# Fitting a nanobody to a fish chemokine domain

How can a binder grip a surface where positive charges, hydrophobic side chains and exposed backbone lie side by side? Each needs a different partner, and covering a polar group without replacing its bonds to water is costly. This site on a chemokine interleukin-8-like domain-containing protein from Otophysi poses that problem across loops, a short helix and a strand.

Target sequence: MSTAAAALLLFTAVFWGKTEAFSDDALDCCLSTSGQLVPRHIVVSYMVQSQDTGCSLSATVFITRKGKRLCSPPPEHKAYPWVAKLIAHLEKLQEKQHNKRQ

Starting nanobody: EVQLVESGGGLVQPGGSLRLSCAASGFTFDSDTIIGWVRRAPGKGEELVAYLIGNGEITDYADSVKGRFTISADISKNTAYLQMNSLRVEDTAVYYCAKWDFPGGLVHLHWGQGTLVTVSS

All structures and binding outcomes here are computer predictions, not measurements. Each mutant is compared with the template, the best design up to that point. Residues are numbered sequentially along each chain, without an antibody numbering scheme.

## W100I

Q: What happens when isoleucine replaces Trp100 in the binder's CDR3 loop?

A: Computed binding goes down. Tryptophan hydrogen-bonds to the backbone of target Leu37 and rests against Pro39. Isoleucine has no side-chain donor and only grazes the proline, which probably explains the decline. Binder Asp60 also loses its hydrogen bond to target His41.

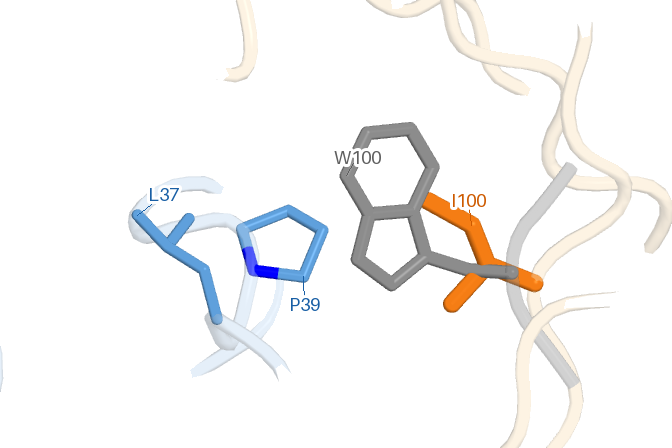
W100I beside target Leu37 and Pro39, with the old side chain gray, the new one orange and target residues blue. The close-ups each come from a single predicted structure, whose polar contacts are dashed; the description keeps to bonds found in a majority of the models.

## G105A

Q: What does adding a methyl group at CDR3 Gly105 do?

A: Computed binding holds steady, and the template stays. Alanine keeps the backbone hydrogen bond with target Cys71. Binder Gly104 gains a backbone bond to target Lys68 and binder Val107 meets target Leu70, perhaps offset by binder Asp60 losing its bond to target His41.

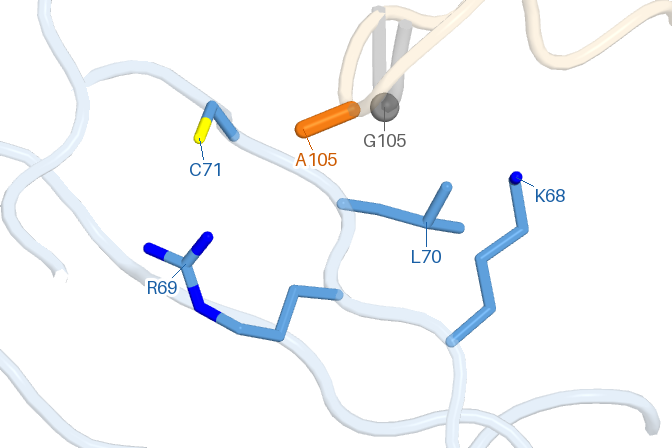
G105A beside target residues Lys68 through Cys71.

## G105D

Q: How does aspartate fare at the same position?

A: Computed binding goes up, and G105D enters the template. Aspartate keeps the backbone bond with target Cys71 and also packs against that residue. Binder Gly104 again bonds to target Lys68, but alanine achieved that too, so the added packing is the likelier explanation.

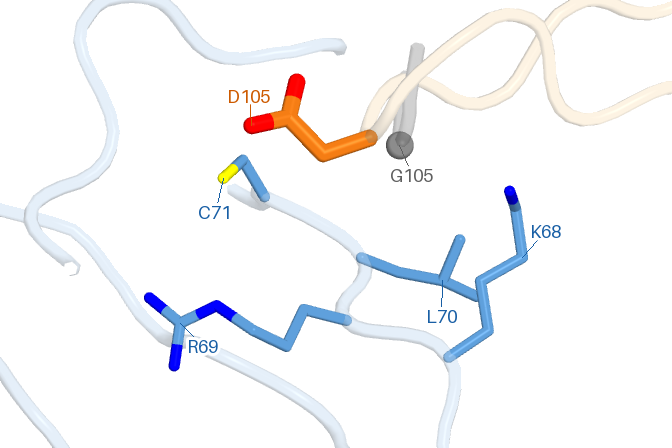
G105D beside target residues Lys68 through Cys71.

## V107T

Q: What if CDR3 Val107 becomes threonine, similar in shape but polar?

A: This mutant raises computed binding and becomes the template. The backbone bond to target Ser34 and packing on Gln36 persist, while contact shifts from target Leu70 to Val38. A hydroxyl may suit this partly polar loop, although no new hydrogen bond appears.

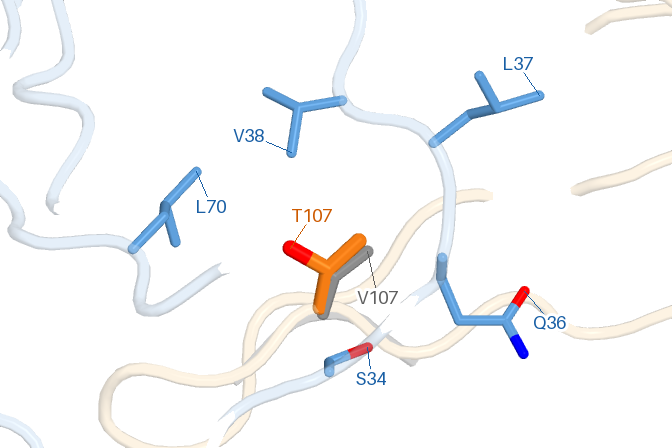
V107T among target Ser34, Gln36, Val38 and Leu70.

## Y51S

Q: What follows from shrinking Tyr51 in CDR2 to serine?

A: Computed binding barely moves, so tyrosine stays. Serine gives up packing on target Pro39 and His41 and bonds to the backbone of Arg40 and His41, but still hydrogen-bonds to His41. Other gains may compensate: binder Ile53 settles against target His41 and Ile42, and binder Leu109 makes a backbone bond to target Gln36.

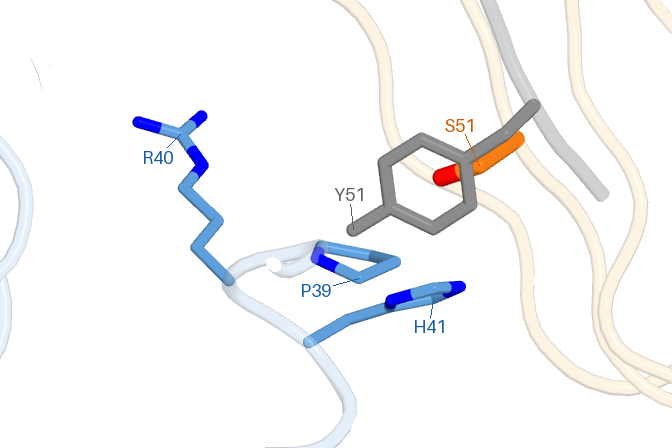
Y51S near target Pro39, Arg40 and His41.

## L106S

Q: And serine in place of CDR3 Leu106?

A: Computed binding falls. Leucine lies against target Thr33 and Ser34, whereas serine only brushes Ser34 and Leu70. It seems too short to engage this loop.

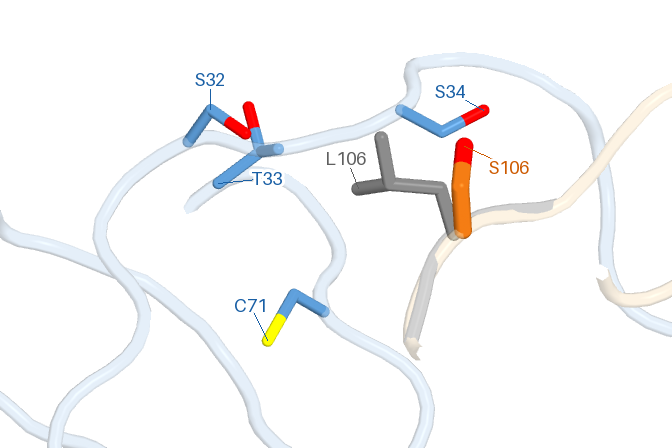
L106S near target Ser32, Thr33, Ser34 and Cys71.

## D32N/F102L

Q: What happens when CDR1 Asp32 becomes asparagine and CDR3 Phe102 becomes leucine?

A: Computed binding drops steeply. The salt bridge from binder position 32 to target Lys66 becomes a hydrogen bond. Leucine keeps phenylalanine's contacts with target Lys68 and Leu70 but misses Ile42, and binder Tyr51 loses its bond to target Arg40. This mutant cannot separate the two substitutions.

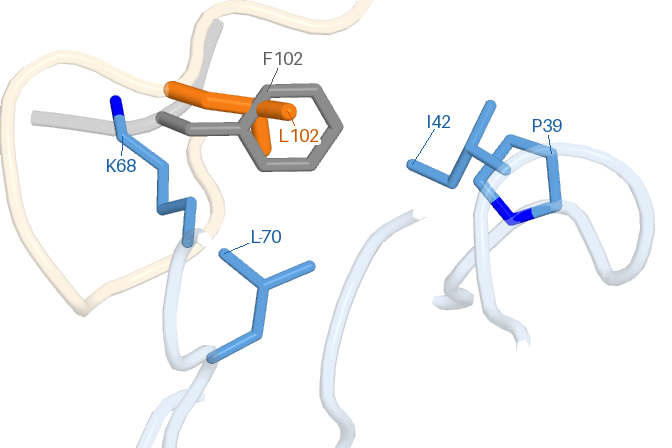
F102L among target Pro39, Ile42, Lys68 and Leu70.

## D32S

Q: What if binder Asp32 alone changes, to serine?

A: Computed binding is about the same, and the template is kept. Serine hardly reaches target Lys66, so the salt bridge appears dispensable, perhaps because water competes for both charges. This casts suspicion on F102L in the previous mutant.

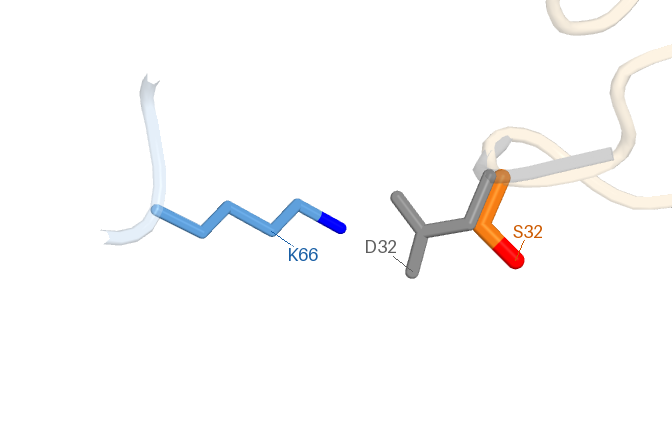
D32S opposite target Lys66.

## F102V/T107Y

Q: How does CDR3 respond to a smaller residue at 102 and a larger one at 107?

A: Computed binding goes far down. In the template, Phe102 contacts target Ile42, Lys68 and Leu70, and Thr107 contacts target Ser34, Gln36 and Val38. The mutant cannot be placed reliably on the target, so contacts cannot show which substitution is responsible.

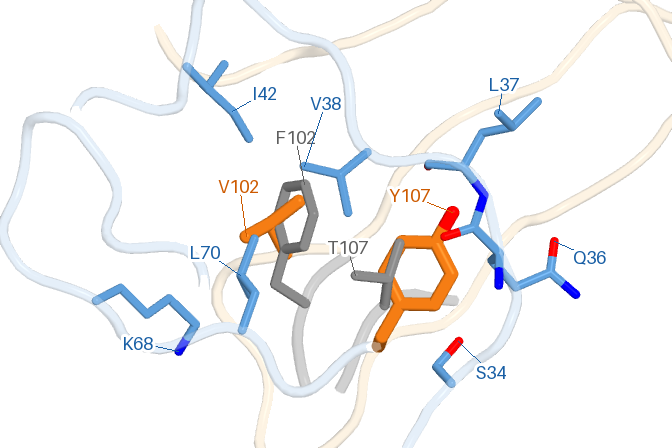
F102V/T107Y laid onto the template's pose, with target Ser34, Gln36, Val38, Ile42, Lys68 and Leu70.

## Y51S/L109I

Q: What does Y51S do when paired with isoleucine at CDR3 position 109?

A: Computed binding goes up, and both substitutions are carried forward. Ser51 keeps a hydrogen bond to target His41, while Ile109 retains packing on target Gln36 and adds a backbone bond to it. Binder Leu48, Ile53 and Tyr61 gain contacts with target Pro39, Ile42 and Arg40, respectively.

Y51S alone was neutral, which points to L109I, at least alongside serine. The Gln36 bond also formed with Y51S alone, so it cannot be the whole explanation.

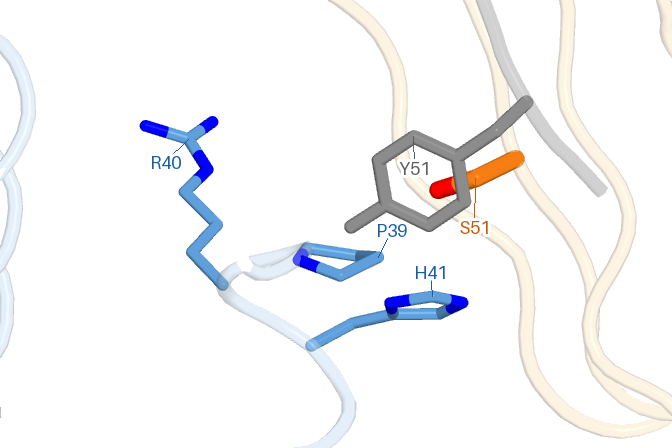
Y51S in the double mutant, near target Pro39, Arg40 and His41.

## S51V/H108S

Q: What about valine at CDR2 position 51 with serine at CDR3 position 108?

A: The pair lowers computed binding. Valine cannot make serine's hydrogen bond to target His41 and finds no stable contact, while position 108 only skims target Gln36 before and after. Binder Asp60 and Trp100 also lose packing on target Arg40 and Leu37, respectively. The missing hydroxyl is a plausible cause, though it is not isolated.

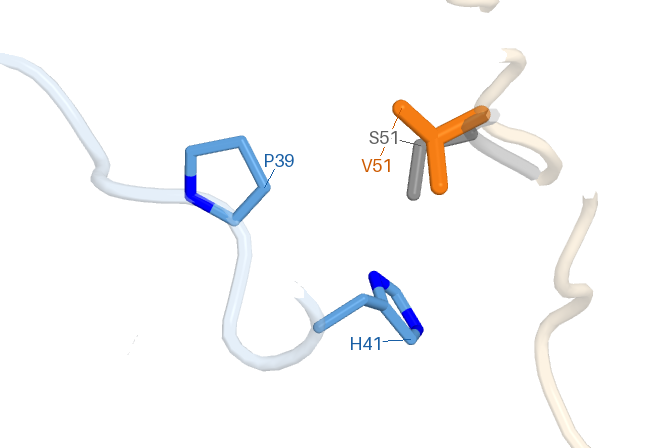
S51V near target Pro39 and His41.

## F102T

Q: How does threonine alone fare in place of binder Phe102?

A: There is a large fall in computed binding. Threonine keeps contact with target Lys68 and Leu70, even adding a hydrogen bond to Lys68, but loses Ile42. Binder Trp100 loses packing on target Leu37, and binder Ile109 its bond to target Gln36. The extra polar bond apparently cannot replace the ring's hydrophobic coverage.

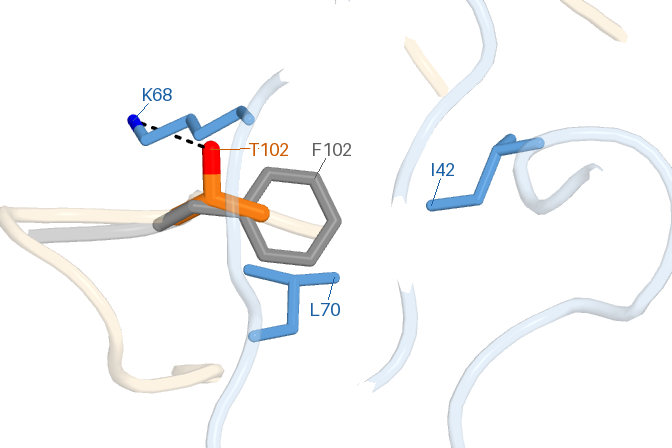
F102T among target Ile42, Lys68 and Leu70.

## L52N/W100D

Q: What if CDR2 Leu52 and CDR3 Trp100 both become polar residues?

A: Computed binding goes down sharply. Leu52 scarcely meets target His41, whereas Trp100 covers target Leu37 and Pro39 and bonds to the Leu37 backbone. Aspartate would be expected to suit that hydrophobic patch poorly, but the mutant has no trustworthy bound structure, so the cause remains uncertain.

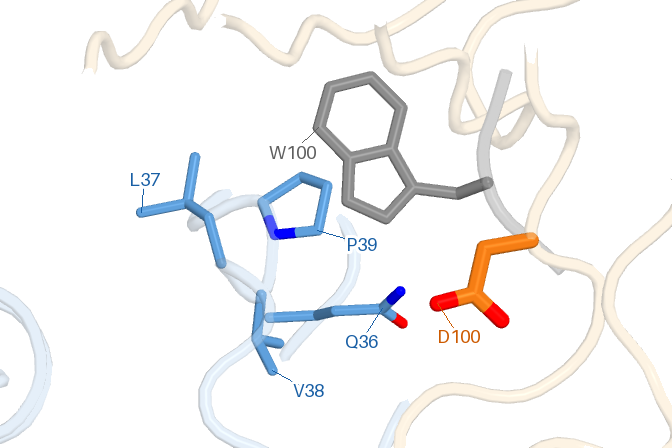
W100D beside target residues Gln36 through Pro39.

## I58F

Q: What does an aromatic ring do at CDR2 position 58?

A: It leaves computed binding roughly level and is not adopted. Isoleucine lies against target His41 and Arg65, while phenylalanine only grazes His41, and binder Ser51 loses its bond to that histidine. The contacts do not explain why these losses cost so little.

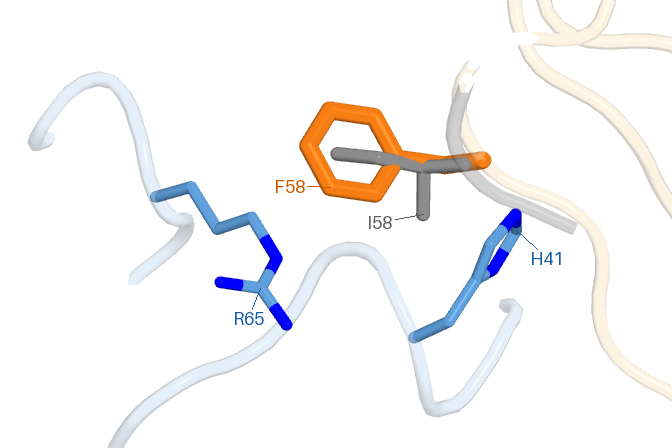
I58F near target His41 and Arg65.

## D32R

Q: What comes of reversing the charge at binder position 32?

A: Computed binding shows little change, so aspartate remains. The salt bridge disappears and arginine makes only glancing contact with target Lys66. As with serine, this suggests that the charge pair contributes little.

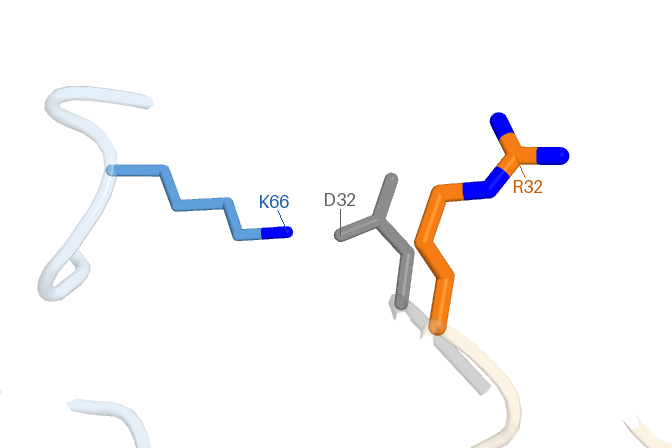
D32R opposite target Lys66.

## F102M

Q: How does flexible, hydrophobic methionine compare with binder Phe102?

A: Computed binding goes down. Methionine preserves the backbone bond to target Lys68 and packing on Lys68 and Leu70, but misses Ile42. Its longer, nonpolar side chain may explain why it costs less than threonine.

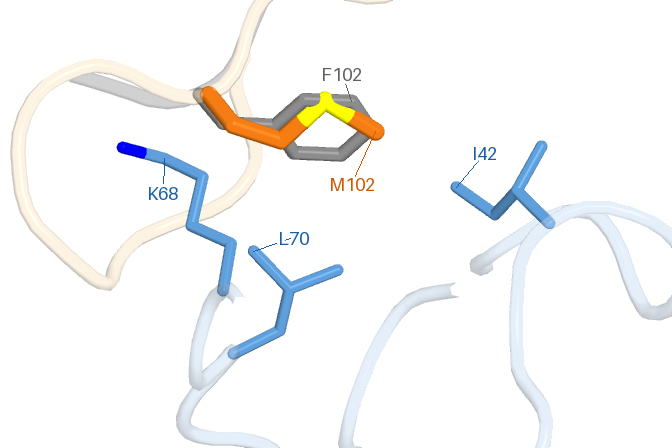
F102M among target Ile42, Lys68 and Leu70.

## L106Q/H108Q

Q: What happens with glutamine at CDR3 positions 106 and 108?

A: Computed binding stays about where it was, and the template stands. Gln106 trades packing on target Thr33 for hydrogen bonds to the Ser32 and Ser34 backbone, while still lying against Ser34. Gln108 has no lasting contact, and binder Ile109 loses its bond to target Gln36. Unlike serine, glutamine at 106 may be long enough to stand in for leucine.

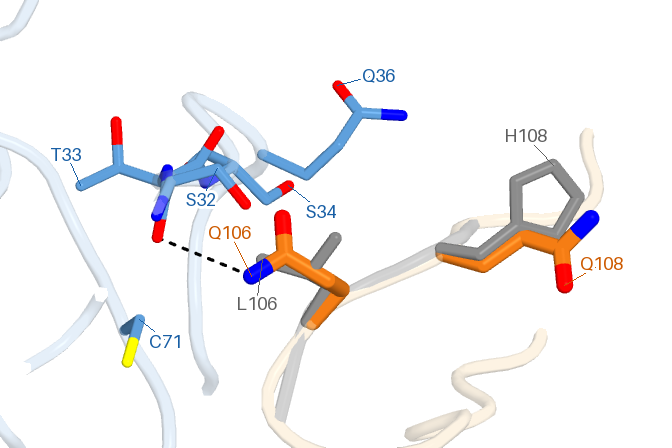
L106Q/H108Q near target Ser32, Thr33, Ser34 and Gln36.

## F102I/D105Q

Q: And isoleucine at 102 with glutamine at 105, both in CDR3?

A: Together they send computed binding far down. Ile102 keeps the backbone bond to target Lys68 and packing on Leu70, but no longer packs against Ile42 or Lys68. Gln105 retains the contacts with target Cys71 and adds Arg69. Among other losses, binder Gly104 gives up its bond to target Lys68. Other mutants at 102 make the missing ring a likely cause, but D105Q may contribute.

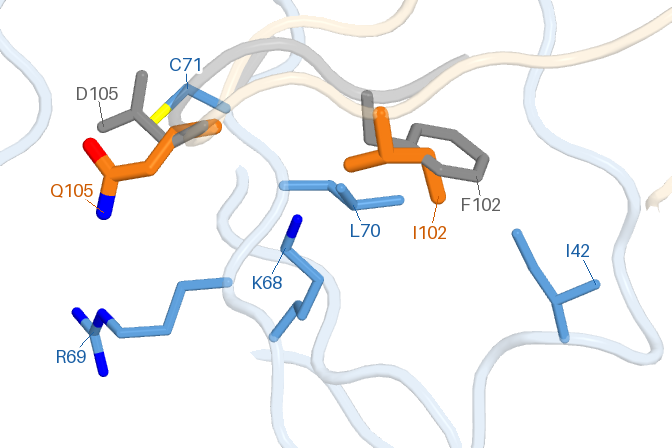
F102I/D105Q beside target Ile42 and Lys68 through Cys71.

## The resulting design: Y51S/G105D/V107T/L109I

The best design carries these four substitutions. Its computed binding is far above that of the starting nanobody, and its interface is predicted with confidence.

Final sequence: EVQLVESGGGLVQPGGSLRLSCAASGFTFDSDTIIGWVRRAPGKGEELVASLIGNGEITDYADSVKGRFTISADISKNTAYLQMNSLRVEDTAVYYCAKWDFPGDLTHIHWGQGTLVTVSS

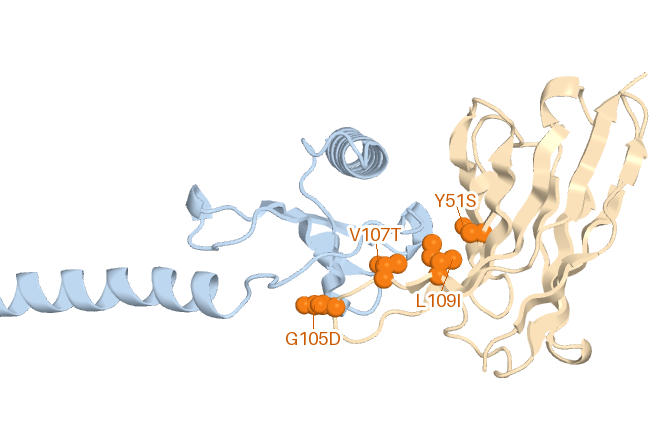
The whole final complex, with the target pale blue, the binder pale orange and side chains that differ from the start as orange spheres.

## What does this target want from a binder?

The predictions favor aromatic anchors in CDR3. Binder Trp100 covers target Leu37 and Pro39 while donating a hydrogen bond to the backbone, and binder Phe102 spans target Ile42, Lys68 and Leu70.

Around these anchors, they favor backbone hydrogen bonds supported by side-chain packing: binder Asp105 at target Cys71, and binder Thr107 and Ile109 along the target loop from Ser34 to Val38. Binder position 106 appears to need the reach of leucine or glutamine. Position 51 does well with a hydroxyl near target His41, with serine favored in combination with Ile109. Charge at binder position 32 matters little, and position 58 accepts isoleucine or phenylalanine.

The predictions argue against shortening position 106 to serine, against the S51V/H108S pair and, above all, against removing either aromatic anchor, since every mutant that does so has lower computed binding.